Substitutions in a minibinder against an actinomycete STAS domain protein

The target was a STAS domain-containing protein from Actinomycetes. Its binding site lay mainly on helices, with nonpolar residues accompanied by several arginines, an aspartate and a histidine.

Target sequence: MTAVVWAGPGIELSIDSAGREATIRGQVGVRTVPELRAHLQRLLAAGEGDLVLHLRDAEVADATGLGVLVGLHHRARRQNRRLVIAEASERLERLMRITRLHLVLARVDTMSIGGPVPQVSGRLPQMPPMPPPPR

Starting design, a helical minibinder of 79 residues: SEEIVDMLEKMFKAMAGQPDELLKELQEMAKEKFMKDNGVKEDDPDLQELLKFVKQIVAFYLKTGDKGYVRLFSIIQAA

Computed backbone of the complex, before any changes:
């Protein structure tokens, strides 16, 4: 059983009765992200264990949507919990691949017992020296 | 890691008054990493999409100050 917990312009957020599986339907962008972030943070705080997101019907067109996912991932990790992506649109899957977010977010397939050895991609990224501040 | 995110945010803040230079620097970093990791050239369609995405990261960070955009960029740069 699921219930809508928030609706905004062209967007809807729902949660299952256990508070563990959330679904986002509609437009995730600059108009909706501030409230969506707040409601997702509230759902995370109210629940326990992993928070699973169903994003098949979420239309993520820009960086604001991925920024929400990264922020929520970080918040969950501070509580020793995971944000888990169960479903995503083809477009969102591509965006996660080109940004490397697919290496960071847990997926339901990655929770399989006895699965492949986790990929070790390296330790720290190489960064250029910080540029001097402008005068 | 959070140390890397904090270092990147200092860079974002230090260059916020020069948004074109910030964008240029971040796009060069992302381009170098992506091309090396994927063995592709500058005309790769996924690279071009990534560079547009970096532009959005910069624009939205400068509007909002939201550290989530810095975290997103740090993931793009992870090895």
């Amino acid at each position: 059983m699921t219930a809508v917990v928030w609706a905004g312009p062209g967007i809807e957020l729902s949660i299952d009765s256990a508070g563990r599986e959330a679904t986002i339907r509609g437009q995730v962008g600059v108009r909706t992200v501030p409230e969506l972030r707040a409601h997702l943070q509230r759902l995370l705080a109210a629940g326990e264990g992993d928070l699973v997101l169903h994003l098949r019907d979420a239309e993520v067109a820009d960086a604001t949507g991925l920024g929400v996912l990264v922020g929520l991932h970080h918040r969950a990790r501070r509580q020793n919990r995971r944000l888990v992506i169960a479903e995503a649109s083809e477009r969102l899957e591509r965006l996660m691949r080109i940004t490397r977010l697919h290496l960071v977010l847990a997926r339901v397939d990655t929770m399989s017992i006895g699965g492949p050895v986790p990929q070790v991609s390296g330790r720290l990224p190489q960064m250029p020296p910080m540029p001097p501040p402008p005068r | 890691s959070e140390e890397i995110v904090d270092m990147l945010e200092k860079m974002f803040k230090a260059m916020a008054g020069q948004p074109d230079e910030l964008l240029k620097e971040l796009q060069e970093m992302a381009k170098e990493k992506f091309m090396k990791d994927n063995g592709v050239k500058e005309d790769d369609p996924d690279l071009q999409e990534l560079l547009k995405f970096v532009k959005q990261i910069v624009a939205f960070y400068l509007k909002t100050g939201d550290k989530g955009y810095v975290r997103l960029f740090s993931i793009i740069q992870a090895a």

All structures and outcomes here were predicted by a model and have not been verified by experiment. Each step was made on the current lead, meaning the best design so far, and compared with it.

Step 1 was Q56R in binder helix 3, where Gln56 lay against target Asp62 and hydrogen-bonded to the backbone of target Ala63. The variant ranked far worse than the start. It could not be placed reliably on the target. Arginine was probably too long to preserve the backbone bond, despite the nearby negative charge.

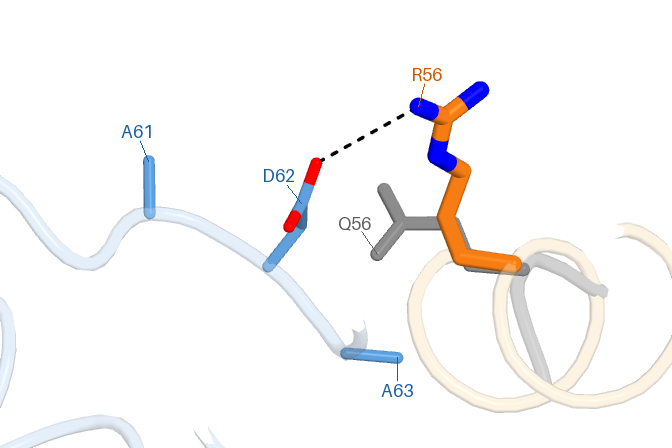
Q56R beside target Asp62 and Ala63, with the old side chain gray, the new one orange and target residues blue. The close-ups each come from a single predicted structure, whose polar contacts are dashed; the text follows the consensus of the predictions, so the two can differ.

Step 2 combined R71N and L72Y in helix 4. Binder Arg71 touched target Val70 and hydrogen-bonded to His74, while binder Leu72 rested on target Leu66 and Val70. Predicted affinity was far lower, and no dependable binding arrangement emerged. Asparagine may have fallen short of the histidine, or tyrosine may have crowded the nonpolar patch; their effects could not be separated.

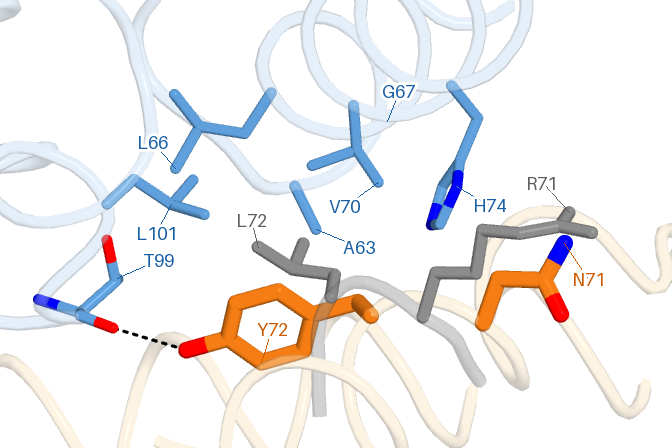
R71N and L72Y near target Leu66, Val70 and His74.

Step 3, F60E, replaced a helix 3 ring that lay across target Asp62 and Thr64. This design ranked worse. The glutamate only grazed Thr64, and binder Met11 lost contact with target Pro131. Reduced packing and a negative charge near Asp62 were the likely costs.

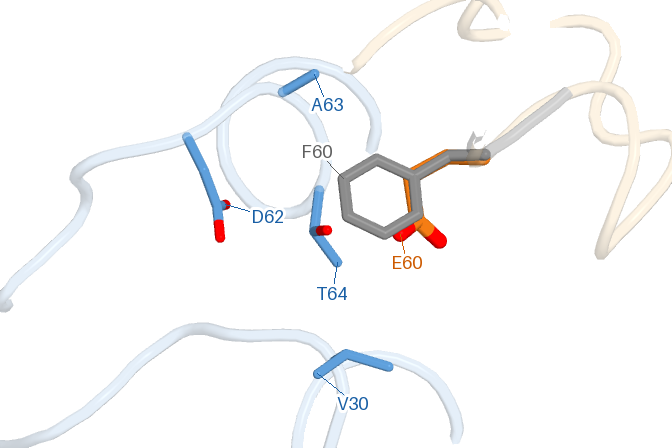
F60E with target Val30, Asp62 and Thr64.

In step 4, F53D changed the helix 3 residue nestled among target Ala63, Leu66, Leu95 and Thr99. The result ranked far worse, with no convincing model of the complex. Burying a small, charged side chain in this largely nonpolar pocket would probably sacrifice packing and strip water from the charge.

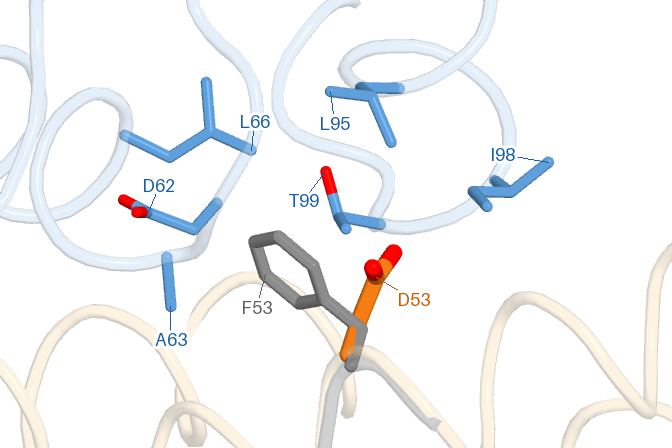
F53D, laid onto the earlier design's pose, among target Ala63, Leu66, Leu95 and Thr99.

Step 5 tested E49F, also in helix 3, where the glutamate ran alongside target Arg94 and Ile98. Predicted affinity was lower. The ring touched target Leu95 and Ile98 instead, and binder Met11 again lost target Pro131. An acid seemed better suited to this arginine-bearing part of the site.

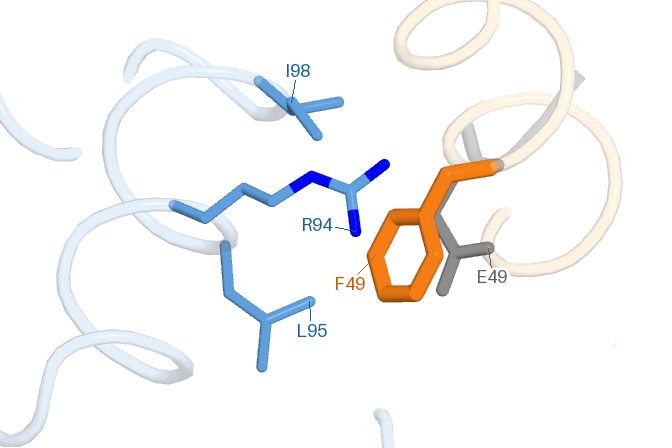
E49F next to target Arg94, Leu95 and Ile98.

Step 6 paired M11Y in helix 1 with P45N in helix 3. The methionine touched target Pro131, and the proline just brushed target Arg94. The pair ranked better and became the current lead. Binder Tyr11 met both Met130 and Pro131 in the target's proline-rich tail, while binder Asn45 stayed marginal. Elsewhere, binder Glu2 gained a hydrogen bond to target His74, and binder Leu8 and Ala14 reached target Met130 and Pro133, respectively. Broader packing on the tail may have helped, though neither substitution was tested alone.

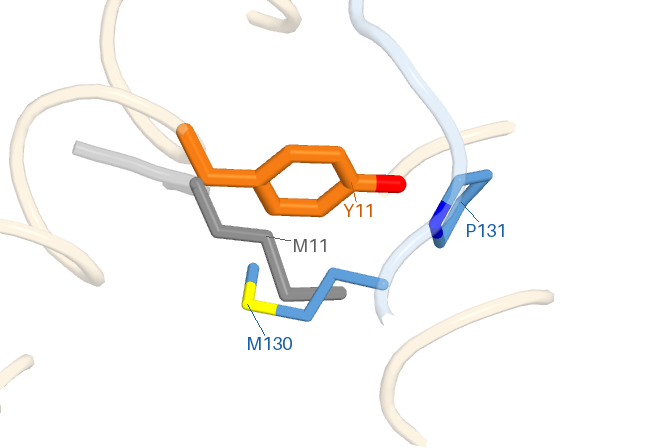
M11Y against target Met130 and Pro131.

Step 7 introduced I76N in helix 4, where the isoleucine sat on target Thr99. It ranked far worse. Asparagine made only glancing contact with target Ile98, Thr99 and Arg100. Among other shifts, binder Phe53 lost target Leu95 and binder Ile75 lost target Arg100, suggesting that the isoleucine also supported the packing around it.

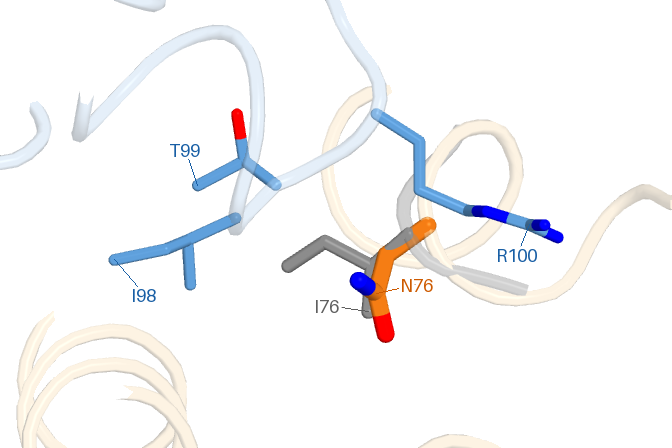
I76N near target Ile98, Thr99 and Arg100.

Step 8 joined E32W, at a helix 2 position without lasting target contact, to D66F, at a loop aspartate salt-bridged to target Arg37. Predicted affinity was much lower. The tryptophan found no partner, and the phenylalanine merely leaned on Arg37. Losing that charge pair was the likely cause, although the tryptophan could have contributed. New polar contacts from binder Glu49 and Tyr69 did not compensate.

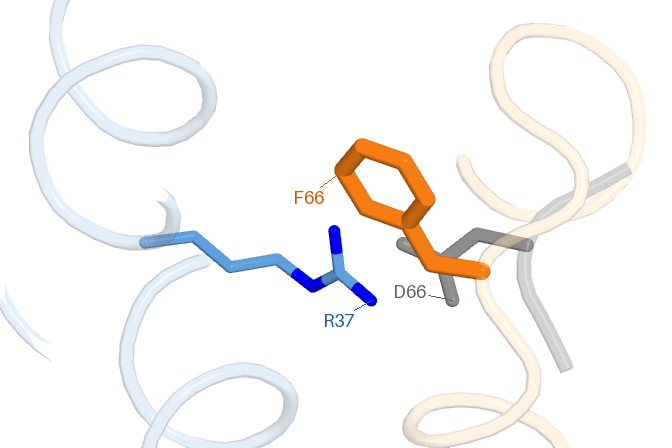
D66F beside target Arg37.

Step 9 was Q18V, at a binder loop residue that skimmed target Pro134. The variant ranked worse. Valine had no persistent target contact, while binder Phe60 gained one with target Ala63. These small changes did not clearly explain the result.

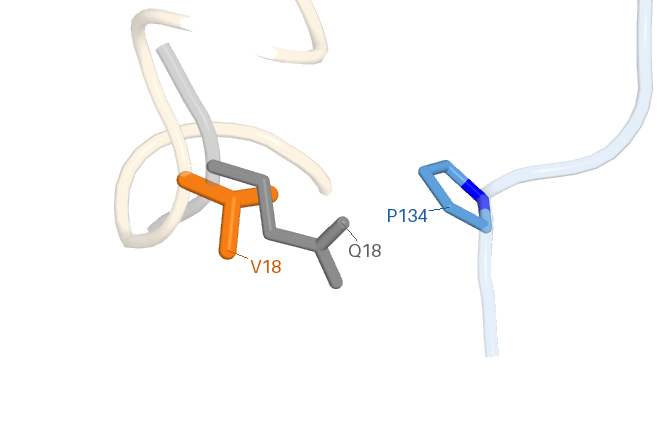
Q18V with target Pro134.

Step 10, D66K, changed the loop partner of target Arg37 on its own. The design ranked far worse. Lysine put a positive charge beside the arginine, presumably turning attraction into repulsion. Together with step 8, this argued for an acid here.

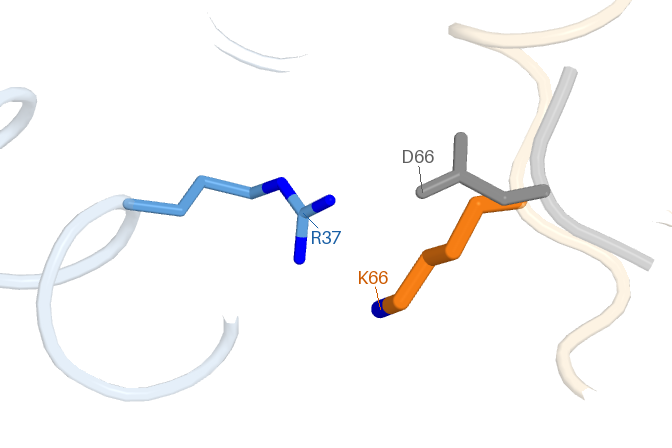
D66K beside target Arg37.

Step 11 made A78Y at the end of helix 4, where the alanine's backbone hydrogen-bonded to target Arg100. Predicted affinity was higher, and this variant became the current lead. The binder shifted on the target, its Tyr78 meeting target Pro125 and its Ala79 meeting Arg100. The contacts gained by binder Glu2, Leu8 and Ala14 in step 6 disappeared. Either the ring's packing or the new seating could have supplied the benefit.

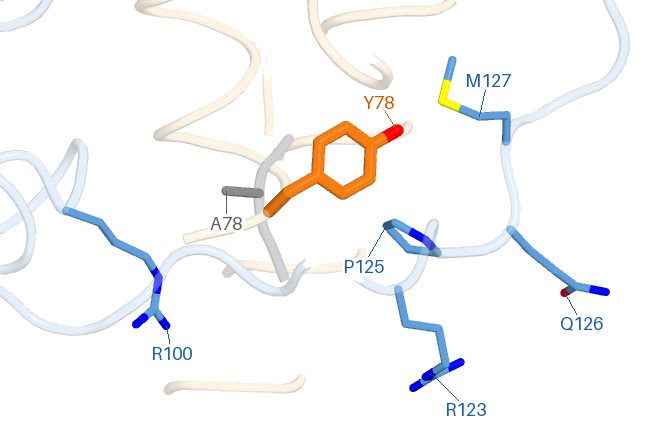
A78Y with target Arg100, Pro125 and Met127.

In step 12, M15W replaced a helix 1 methionine at the fringe of target Pro131. The ranking was essentially unchanged, and the substitution was not kept. Tryptophan spread over target Met130, Pro131 and Pro132, but binder Phe60 lost target Val30 and binder Ala79 lost target Arg100. The changes may have cancelled, or extra tail contact may have been worth little.

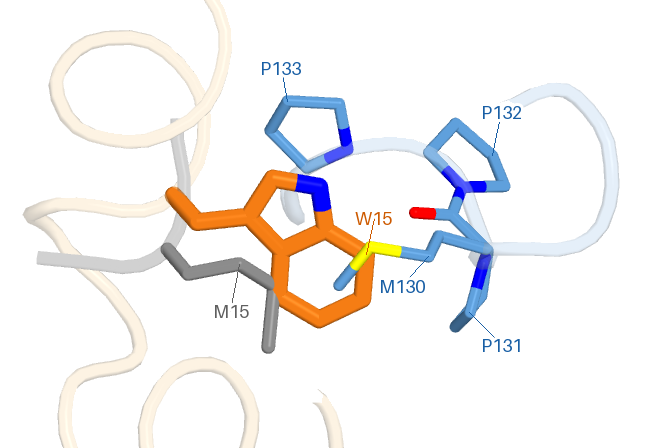
M15W along target Met130, Pro131 and Pro132.

Step 13 tried A14S in helix 1, at an alanine that no longer held a steady target contact. Predicted affinity stayed about level, so the current lead remained. Serine also made no lasting contact, which probably explained the tolerance.

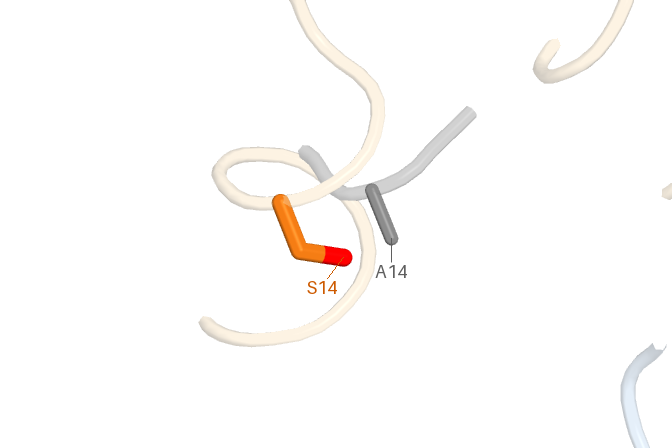
A14S, with no target residue close enough to draw.

Step 14 combined K10L, at a helix 1 position with no regular target partner, and F60K, whose original ring now touched target Val30, Asp62 and Thr64. The combination ranked worse. The leucine stayed off the target, while the new lysine kept Val30 and hydrogen-bonded to Thr64. Binder Gln56 lost its packing on Asp62, and binder Leu72 lost target Val70. As in step 3, a charged residue seemed a poor replacement for the ring, though K10L could have shared the blame.

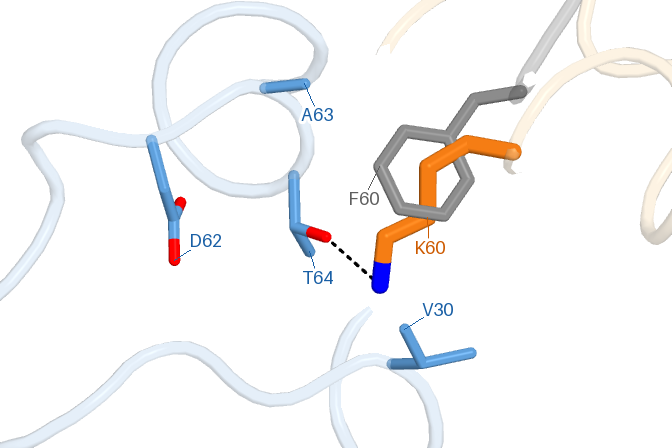
F60K among target Val30, Asp62 and Thr64.

Step 15 was G68D in helix 4, where glycine scarcely reached target Val70. It ranked better and was carried forward as the current lead. The aspartate settled against target Gly71, binder Glu2 touched target His74, and binder Tyr78 lost target Pro125. A side chain may have filled space left between the two glycines, or steadied the binder helix.

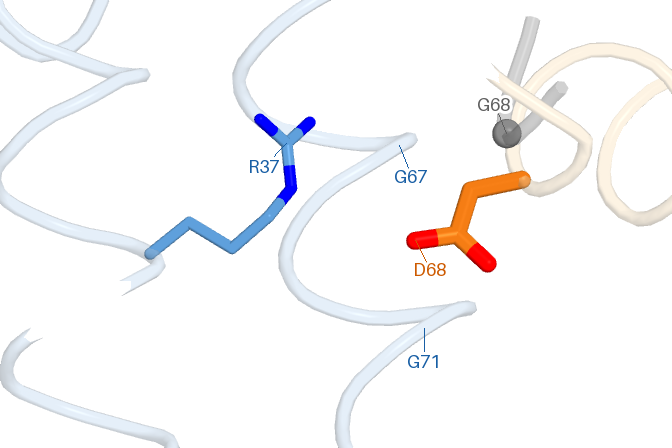
G68D near target Arg37, Gly67 and Gly71.

Step 16 paired K33H in helix 2 with F60L. The lysine sat close to the like-charged target Arg100, and the phenylalanine covered target Val30, Asp62 and Thr64. This design ranked about the same and was not adopted. Histidine lay against Arg100 and hydrogen-bonded to it, while leucine touched target Ala63 and Thr64. Both substitutions may have been neutral, or relief of repulsion may have offset loss of the ring.

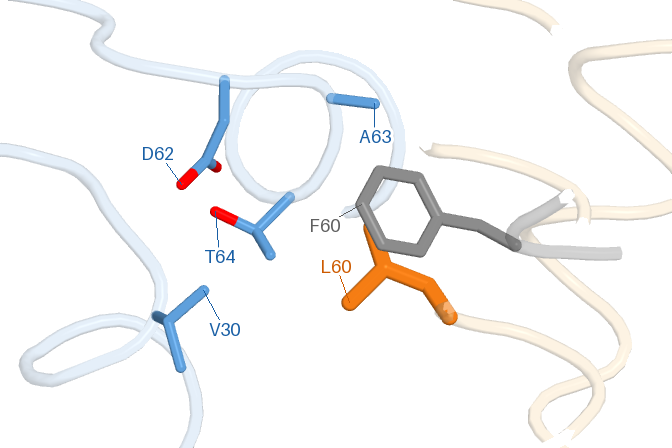
F60L with target Val30, Asp62, Ala63 and Thr64.

The best design overall came from step 15 and carried M11Y, P45N, G68D and A78Y. It ranked far better than the start, and its interface was predicted with confidence.

Final sequence: SEEIVDMLEKYFKAMAGQPDELLKELQEMAKEKFMKDNGVKEDDNDLQELLKFVKQIVAFYLKTGDKDYVRLFSIIQYA

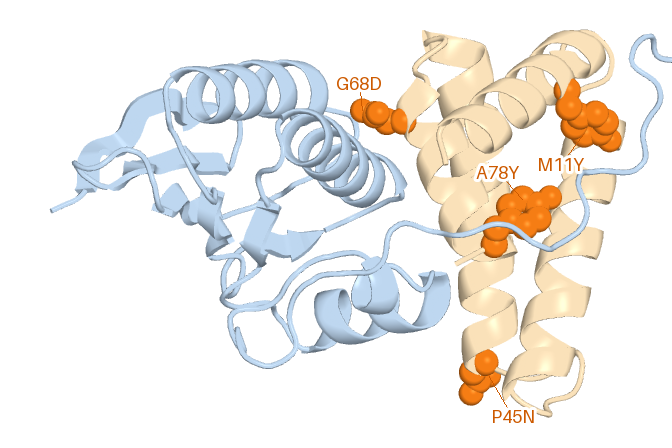
The final complex, with the target pale blue, the binder pale orange and side chains that differ from the start as orange spheres.

The predictions favored a nonpolar core on binder helices 3 and 4: Phe53 against target Leu66 and Leu95, Ile76 on target Thr99, and a hydrophobic residue at position 60 near target Thr64. Binder Leu72 and Ile75 completed this core around target Val70 and Leu101, though neither was tested alone. Around it, the preferred binder had Gln56 bonding to the backbone of target Ala63, Arg71 reaching target His74, and acids facing the target's arginines. The evidence was clearest for binder Asp66 with target Arg37, with support from binder Glu49 near target Arg91 and Arg94; the salt bridges of binder Asp37 and Asp46 went untested.

Binder Asp68, Tyr78 and the pair of Tyr11 and Asn45 each raised predicted affinity, although steady contacts with the target's tail did not persist in the final model. The predictions argued against charged or polar replacements in the core, arginine at binder position 56, and removal of the acids at binder positions 49 and 66.